# Nanobody mutations at a surface of dihydrofolate reductase

The target is a dihydrofolate reductase from Bacteroidia, an enzyme that reduces dihydrofolate to tetrahydrofolate.

Target sequence: MKLSIIVAVAADNAIGKNNDLLWHLPADLKRFKETTMGHTVIMGRNTFYSLPKGALPNRRNIIISTTLKEVSGAECFPSVEKALEAVAQEKEVFVIGGAQLYRATLPFADRLYFTRVSASFGEADTFFPDVNFTEWRPIRSQHFEADEKNIYATTLTIYDRIPYFFNTNKR

Starting nanobody: EVQLVESGGGLVQTGDSLRLSCAASGSSSISYFPAWFRQAPGKQRELVARVMGRDDIDYADFAKVRFTISRDTAKQTVYLQMSSLRPEDTAVYYCAVLSGSDVYWGQGTQVTVSS

Folding the sequences together gives this model.
Amino acid sequence: MKLSIIVAVAADNAIGKNNDLLWHLPADLKRFKETTMGHTVIMGRNTFYSLPKGALPNRRNIIISTTLKEVSGAECFPSVEKALEAVAQEKEVFVIGGAQLYRATLPFADRLYFTRVSASFGEADTFFPDVNFTEWRPIRSQHFEADEKNIYATTLTIYDRIPYFFNTNKR
Amino acid sequence: EVQLVESGGGLVQTGDSLRLSCAASGSSSISYFPAWFRQAPGKQRELVARVMGRDDIDYADFAKVRFTISRDTAKQTVYLQMSSLRPEDTAVYYCAVLSGSDVYWGQGTQVTVSS
């Protein structure tokens, strides 16, 4: 199973305020959809309730919560550990937030879909954990200019963890 | 809450072997997601080995031939067997465990490899 993180961060590492995004970038949302379509997405309770239309269509939605039991369009697990056990047979699984889940999963992630938003937000209260980029190799990087609908420029970089791992149980 | 204690470090010579241990205390302490990291002086912490579920084990390139991660759930202990040690393996070695929804870290054990 490949464990991937997908995130958009501001120049100051901010990812949100009051359980909501600091920006609206339709092109970034489209890339997020294209990347995650047909895959399992894992998120915290607050991230799920920030989704404007509830569960993400055509993706297996998993919510990490000790209190939620049944949510329309999603499966609830009491912990990240239990969720990862339940998806161990899948080819690729995406962590989509929030900050606590990013912090818990980053040491164990294989791939990082990292979008840098070319702006700073002084009012943010939620931040992505610090990344030791010497552990990560950029395998693709693409810059997107601002336009009428996307008021901030963005750079998407896909990182694979260094060194590249293979399963040694079969050696 | 999980507490991790590493042991087994020390001063050894090039070519020696060491077995590091990471004893976990607390309910459901050893999971399918333990890892070893190391930090050499003046360098950033780097992944050495990790377990990703029941039988999915990954190694850093420098470790994949010489090091073996294992676990003993009865003893609530994670091991790192290190062989053919080199001076560049000198570092503080840290155990990490994803348990529940948090990552727990030990305080580290020093490994020093002399020429």

The site spans the target's helical residues Val80, Glu81, Leu84, Glu85, Ala104, Pro107 and Phe108, together with Asp110 and the C-terminal stretch from Arg161. Numbering is sequential along each chain, not by an antibody scheme, and all mutations are in the binder. Every structure and binding effect here is a computed estimate that would need testing in the laboratory.

## Round 1: I57T/L98N

In the starting design, which is the current lead, CDR2 Ile57 skims target residues 166–169, and CDR3 Leu98 rests against target Val80 and Phe108. With I57T/L98N in place, the binder is predicted to underperform the lead by far. No reliable binding mode emerges. A polar amide may suit Leu98's greasy surroundings poorly, though the two mutations cannot be separated.

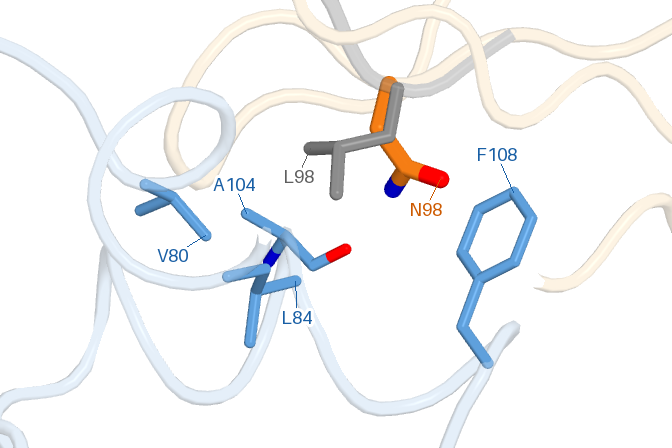
L98N overlaid on the earlier pose near target Val80 and Phe108, with the old side chain gray, the new one orange and target residues blue. Throughout, dashed lines are the polar contacts of just the one model drawn; the text counts only contacts that most of the models share.

## Round 2: I57S/S101W

The peripheral Ile57 changes along with CDR3 Ser101, which hydrogen-bonds to the backbone of target Val80. If I57S/S101W is made, predicted binding is much poorer. The binder cannot be placed with confidence. Tryptophan may be too bulky for a position so close to the target's main chain.

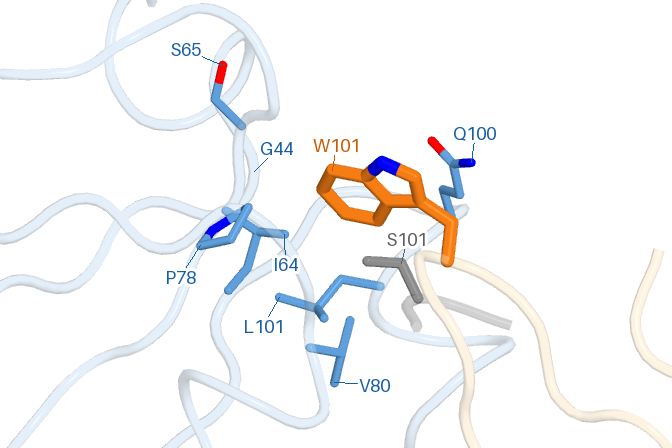
S101W near target Pro78, Val80 and Leu101.

## Round 3: R50F/I57L/L98M/D102E

CDR2 Arg50 forms a salt bridge with target Asp110 and hydrogen-bonds to the backbone of Phe108 and Ala109. Binder Ile57 and Leu98 change too, as does Asp102, which grazes target Gln100 and Ala104. The model suggests that these mutations leave affinity far lower than before. The pose is again uncertain. Phenylalanine cannot make arginine's polar bonds, which is one plausible cause among four changes.

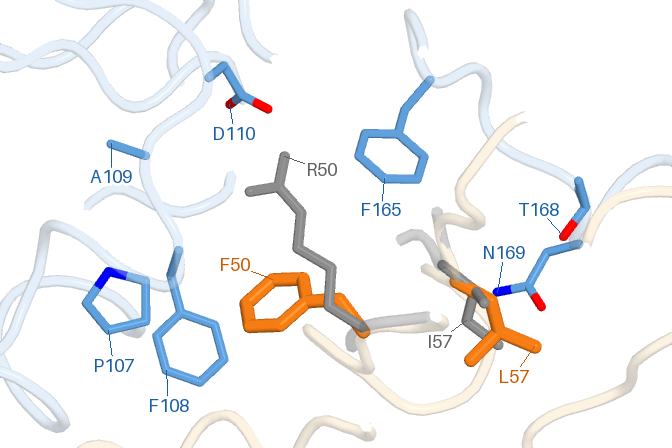
R50F/I57L overlaid on the earlier pose near target Phe108, Asp110 and Phe165.

## Round 4: Y32P/P34V

In CDR1, Tyr32 lies against target Glu85, while Pro34 only brushes target Phe108. The prediction for Y32P/P34V is a large gain in affinity, and this variant becomes the current lead. Pro32 sits at the fringe of target Glu81 and Glu85, Val34 remains marginal, and binder Arg50 loses its bond to target Ala109. These contacts do not explain the gain. Moving the proline may favor a loop shape that fits the site.

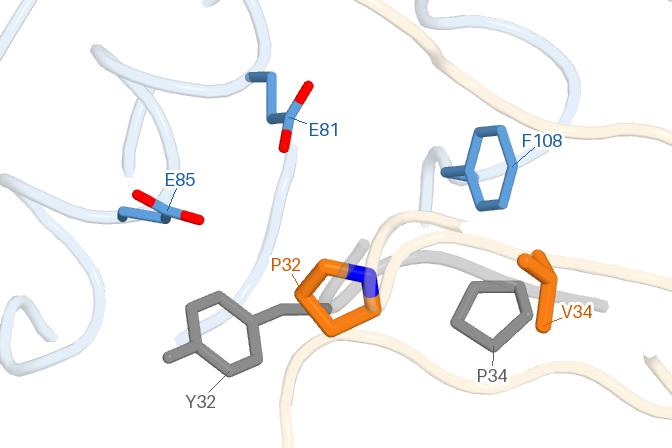
Y32P/P34V beside target Glu81, Glu85 and Phe108.

## Round 5: R50W/I57T

Binder Arg50 still bonds to target Asp110 and the Phe108 backbone, and Ile57 lightly touches target Phe166. With R50W/I57T in place, the binder is expected to fall far short of the lead. It adopts a different pose, with Trp50 against target Pro138 and Thr57 just reaching Arg137. Losing the salt bridge may remove an anchor that sets its orientation.

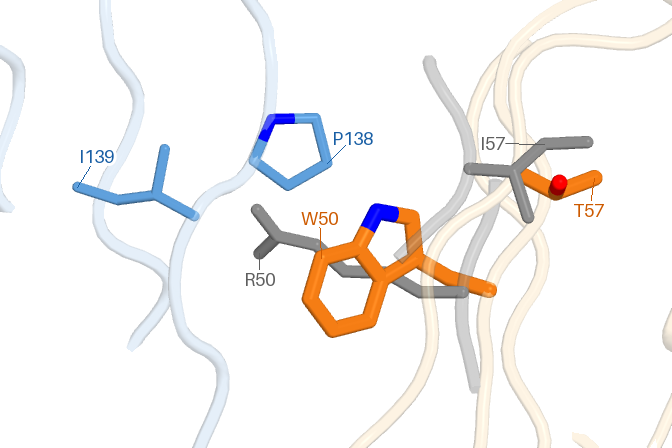
R50W/I57T near target Pro138 and Ile139, with the old binder overlaid on the new pose.

## Round 6: A35W/D58Y/S101Q/V103I

Binder Ala35 contacts target Phe108, Asp58 meets Phe165, Ser101 bonds to the Val80 backbone, and Val103 covers Ala104 and Pro107. If all four are replaced, predicted binding is poorer. The pose shifts: Trp35 and Ile103 both meet target Phe108 and Phe166, Gln101 keeps the Val80 bond, and Tyr58 finds no stable partner. Binder Arg50 and Met52 lose interactions with target Phe108, suggesting that the added bulk displaces CDR2.

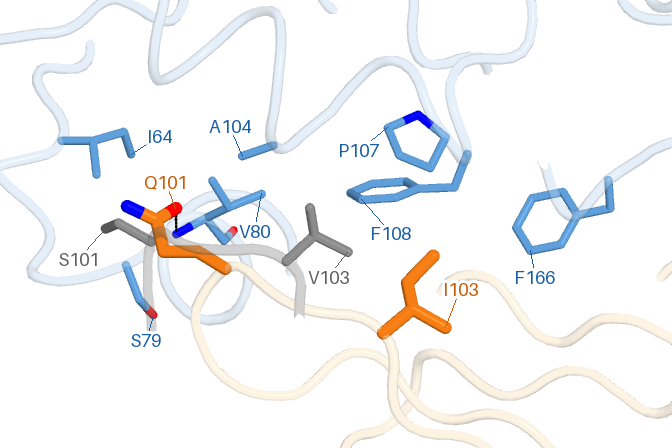
S101Q/V103I among target Val80, Ala104, Pro107 and Phe108.

## Round 7: F33W/V34L

CDR1 Phe33 lies across target Glu81, Leu84 and Glu85, and Val34 is at the edge of Phe108. The model suggests that F33W/V34L leaves affinity about where it was, so the lead stays. Trp33 keeps target Leu84 but trades the glutamates for Met1 and Phe108, while Leu34 remains peripheral. The larger ring seems to exchange one set of contacts for another of similar value.

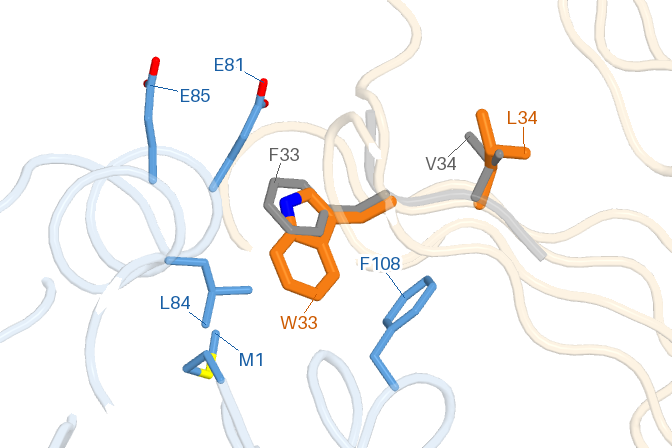
F33W/V34L near target Met1, Leu84 and Phe108.

## Round 8: D55E/Y59H/A96V/L98F

Binder Asp55 has no lasting contact, Tyr59 skims target residues 164–166, Ala96 grazes Phe108, and Leu98 sits against Val80 and Phe108. The forecast for this combination is a large loss of affinity. Val96 now presses on target Phe108 and Phe98 adds Ala104 and Thr105, while Glu55 and His59 touch little or nothing. However, binder Gly100 loses its hydrogen bonds to target Glu81. Overfilling the hydrophobic patch may push CDR3 out of position.

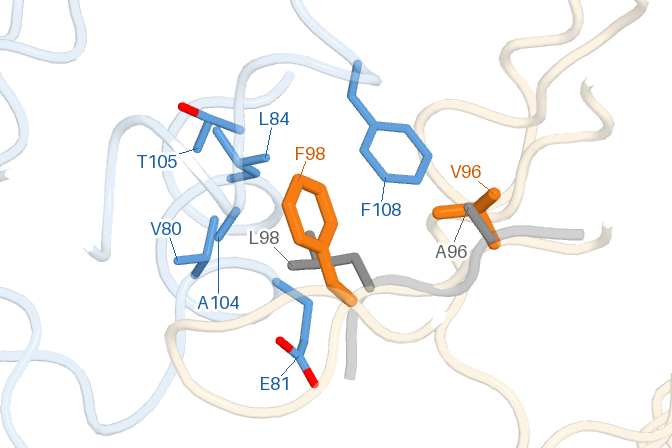
A96V/L98F near target Val80, Ala104, Thr105 and Phe108.

## Round 9: G53L/R54Y/D58L/G100N

CDR2 Gly53 and Arg54 make no persistent contact, and Asp58 touches target Phe165. The backbone of CDR3 Gly100 hydrogen-bonds to target Val80 and Glu81. With these four mutations, the binder is predicted to outperform the lead, and replaces it. Leu53 reaches target Glu85, Tyr54 meets Ala88, and Leu58 lies along Arg161. Asn100 keeps a bond to target Glu81 but gives up the backbone-to-backbone pairing. Broader CDR2 coverage may explain the gain, though no single mutation can be credited.

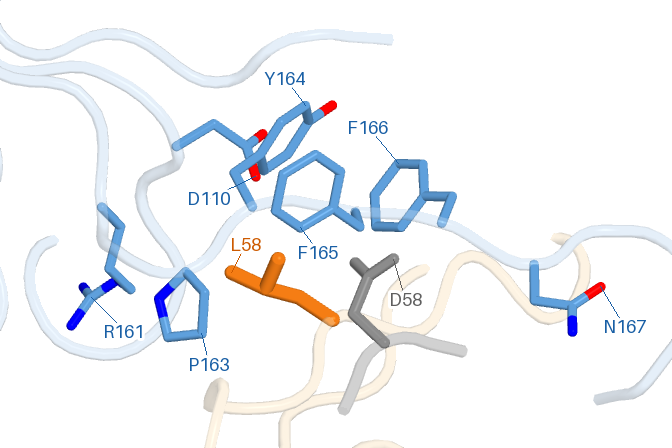
D58L near target Asp110, Arg161 and Phe165.

## Round 10: I57L/L58F

Binder Ile57 now has no regular partner, and Leu58 contacts target Arg161. If I57L/L58F is made, binding is expected to be weaker. Leu57 stays clear of the target, Phe58 meets Arg161 and Pro163, and binder Met52 loses target Leu3. Either the ring or the altered branching next door could unsettle CDR2, but the contacts give no clear cause.

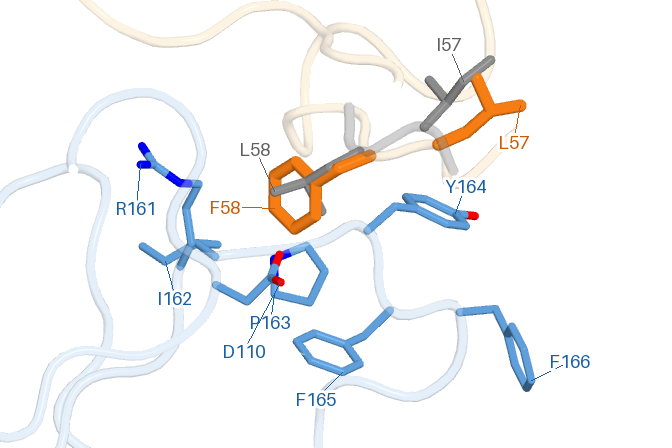
I57L/L58F near target Arg161 and Pro163.

## Round 11: D102I/V103L

In CDR3, Asp102 just reaches target Ala104, and Val103 rests on Ala104 and Pro107. The model suggests that D102I/V103L raises affinity, making this the current lead. Ile102 only grazes target Gln100, while Leu103 spans Pro107 and Phe108. Binder Leu53 gains target Leu84, and Leu98 and Ser99 engage Glu81, although Arg50 loses its Phe108 backbone bond. The longer leucine may fit the hydrophobic patch better, and removing the neighboring charge could also help.

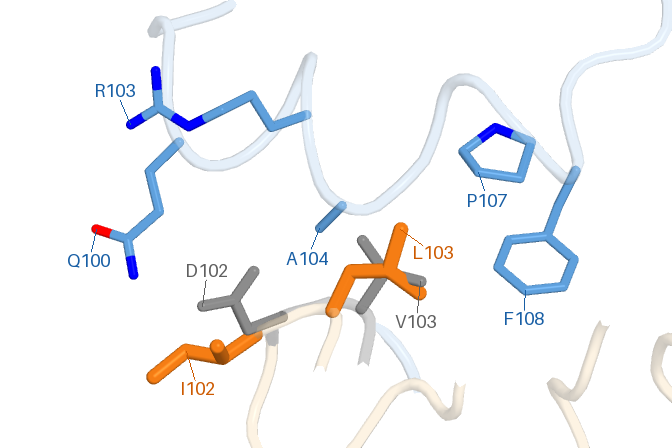
D102I/V103L near target Gln100, Pro107 and Phe108.

## Round 12: L58S/S99A

Binder Leu58 lies along target Arg161, and the Ser99 backbone bonds to target Glu81. The prediction for L58S/S99A is no real difference in affinity, and the lead is retained. Ser58 touches target Tyr164, and Ala99 preserves the Glu81 bond, which needs no hydroxyl. Binder Arg50 gains bonds to the backbone of target residues 107–109, perhaps offsetting the lost leucine contact.

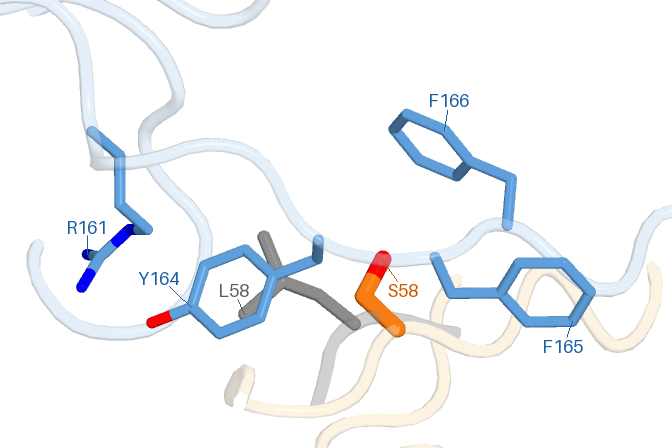
L58S near target Arg161 and Tyr164.

## Round 13: D55Q/S99H

Binder Asp55 brushes target Asn167, and Ser99 holds its backbone bond to target Glu81. With D55Q/S99H in place, the binder is computed to match the lead, which stays. Gln55 remains at the rim by target Asn167 and Asn169, and His99 keeps only a faint contact with Glu81. That particular bond appears dispensable.

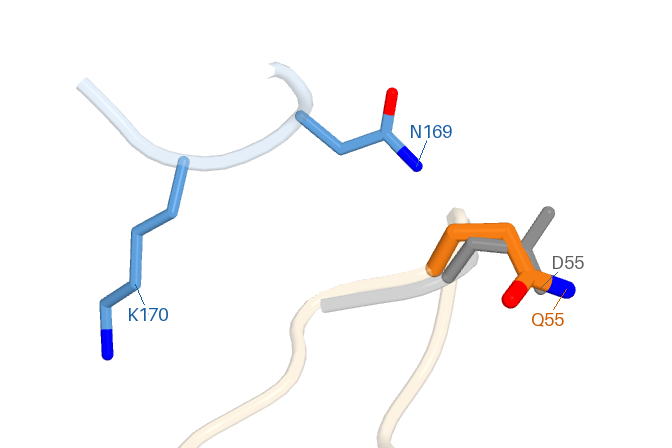
D55Q near target Asn169 and Lys170.

## Round 14: V51W/L58D

CDR2 Val51 has only a glancing contact with target Phe108, and Leu58 meets target Arg161. If V51W/L58D is made, predicted binding is comparable, so neither mutation is kept. Trp51 adds little contact. Asp58 sits near the like charge of target Asp110, while binder Arg50 again bonds to target residues 107–109, possibly compensating. The return to aspartate suggests that Leu58 is not essential.

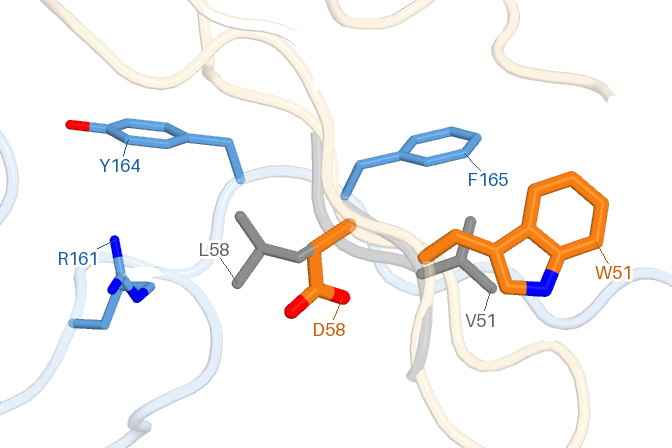
V51W/L58D near target Arg161, Tyr164 and Phe165.

## Round 15: R50Y/L53M/Y59F/L98H

Binder Arg50 pairs with target Asp110, Leu53 covers Leu84 and Glu85, and Tyr59 meets Phe166. Binder Leu98 nestles among target Val80, Glu81, Ala104 and Phe108. The model suggests that replacing all four leaves affinity far lower. No dependable pose is found. Losing the salt bridge and placing a polar ring in the hydrophobic patch are both plausible causes.

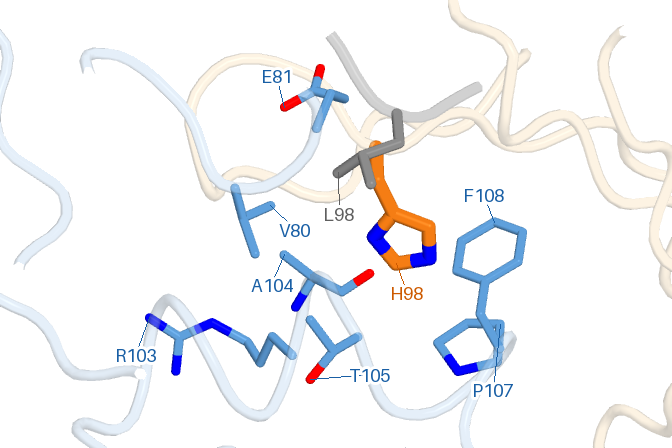
L98H overlaid on the earlier pose near target Val80, Ala104 and Phe108.

## Final design

The best design is the round 11 lead, carrying Y32P/P34V/G53L/R54Y/D58L/G100N/D102I/V103L. It is predicted to bind far better than the starting nanobody, with a confidently modelled interface.

Final sequence: EVQLVESGGGLVQTGDSLRLSCAASGSSSISPFVAWFRQAPGKQRELVARVMLYDDILYADFAKVRFTISRDTAKQTVYLQMSSLRPEDTAVYYCAVLSNSILYWGQGTQVTVSS

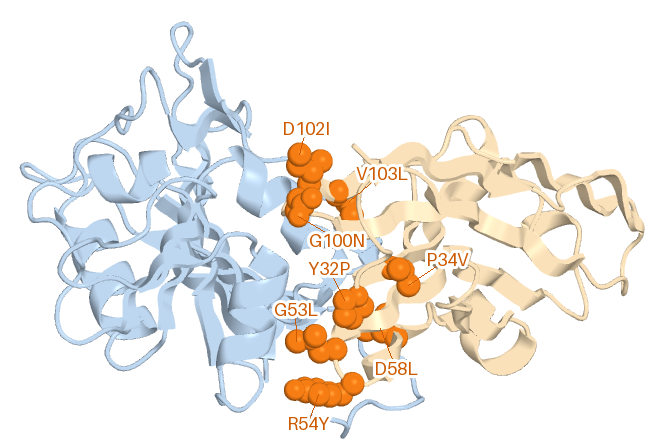
The final complex, with the target pale blue, the binder pale orange and side chains that differ from the start as orange spheres.

## What the predictions favor

The predictions favor hydrophobic coverage of target Val80, Leu84, Pro107 and Phe108. The binder supplies this through an aromatic residue at 33, Met52, leucines at 53, 98 and 103, and framework Phe37. Around this patch, binder Arg50 pairs with target Asp110, Ser101 bonds to the Val80 backbone, and the CDR3 backbone bonds to Glu81. Framework Arg45 and Leu47 add backbone bonds to target Asn132 and Glu135. Pro32 with Val34 gives the largest predicted gain, possibly through loop shape.

Arg50 and Leu98 look best left alone: every variant with an aromatic residue at 50 or any replacement at 98 is predicted to bind far worse, though each carries other mutations. Changes to Ile57 also appear only in predicted losses, despite its sparse contacts. Binder position 58 accepts leucine, serine or aspartate, whereas aromatic rings there, like tryptophan at 35 or 101, accompany weaker predicted binding. Positions 51, 55 and 99 appear more tolerant, but the changes tried there bring no predicted gain.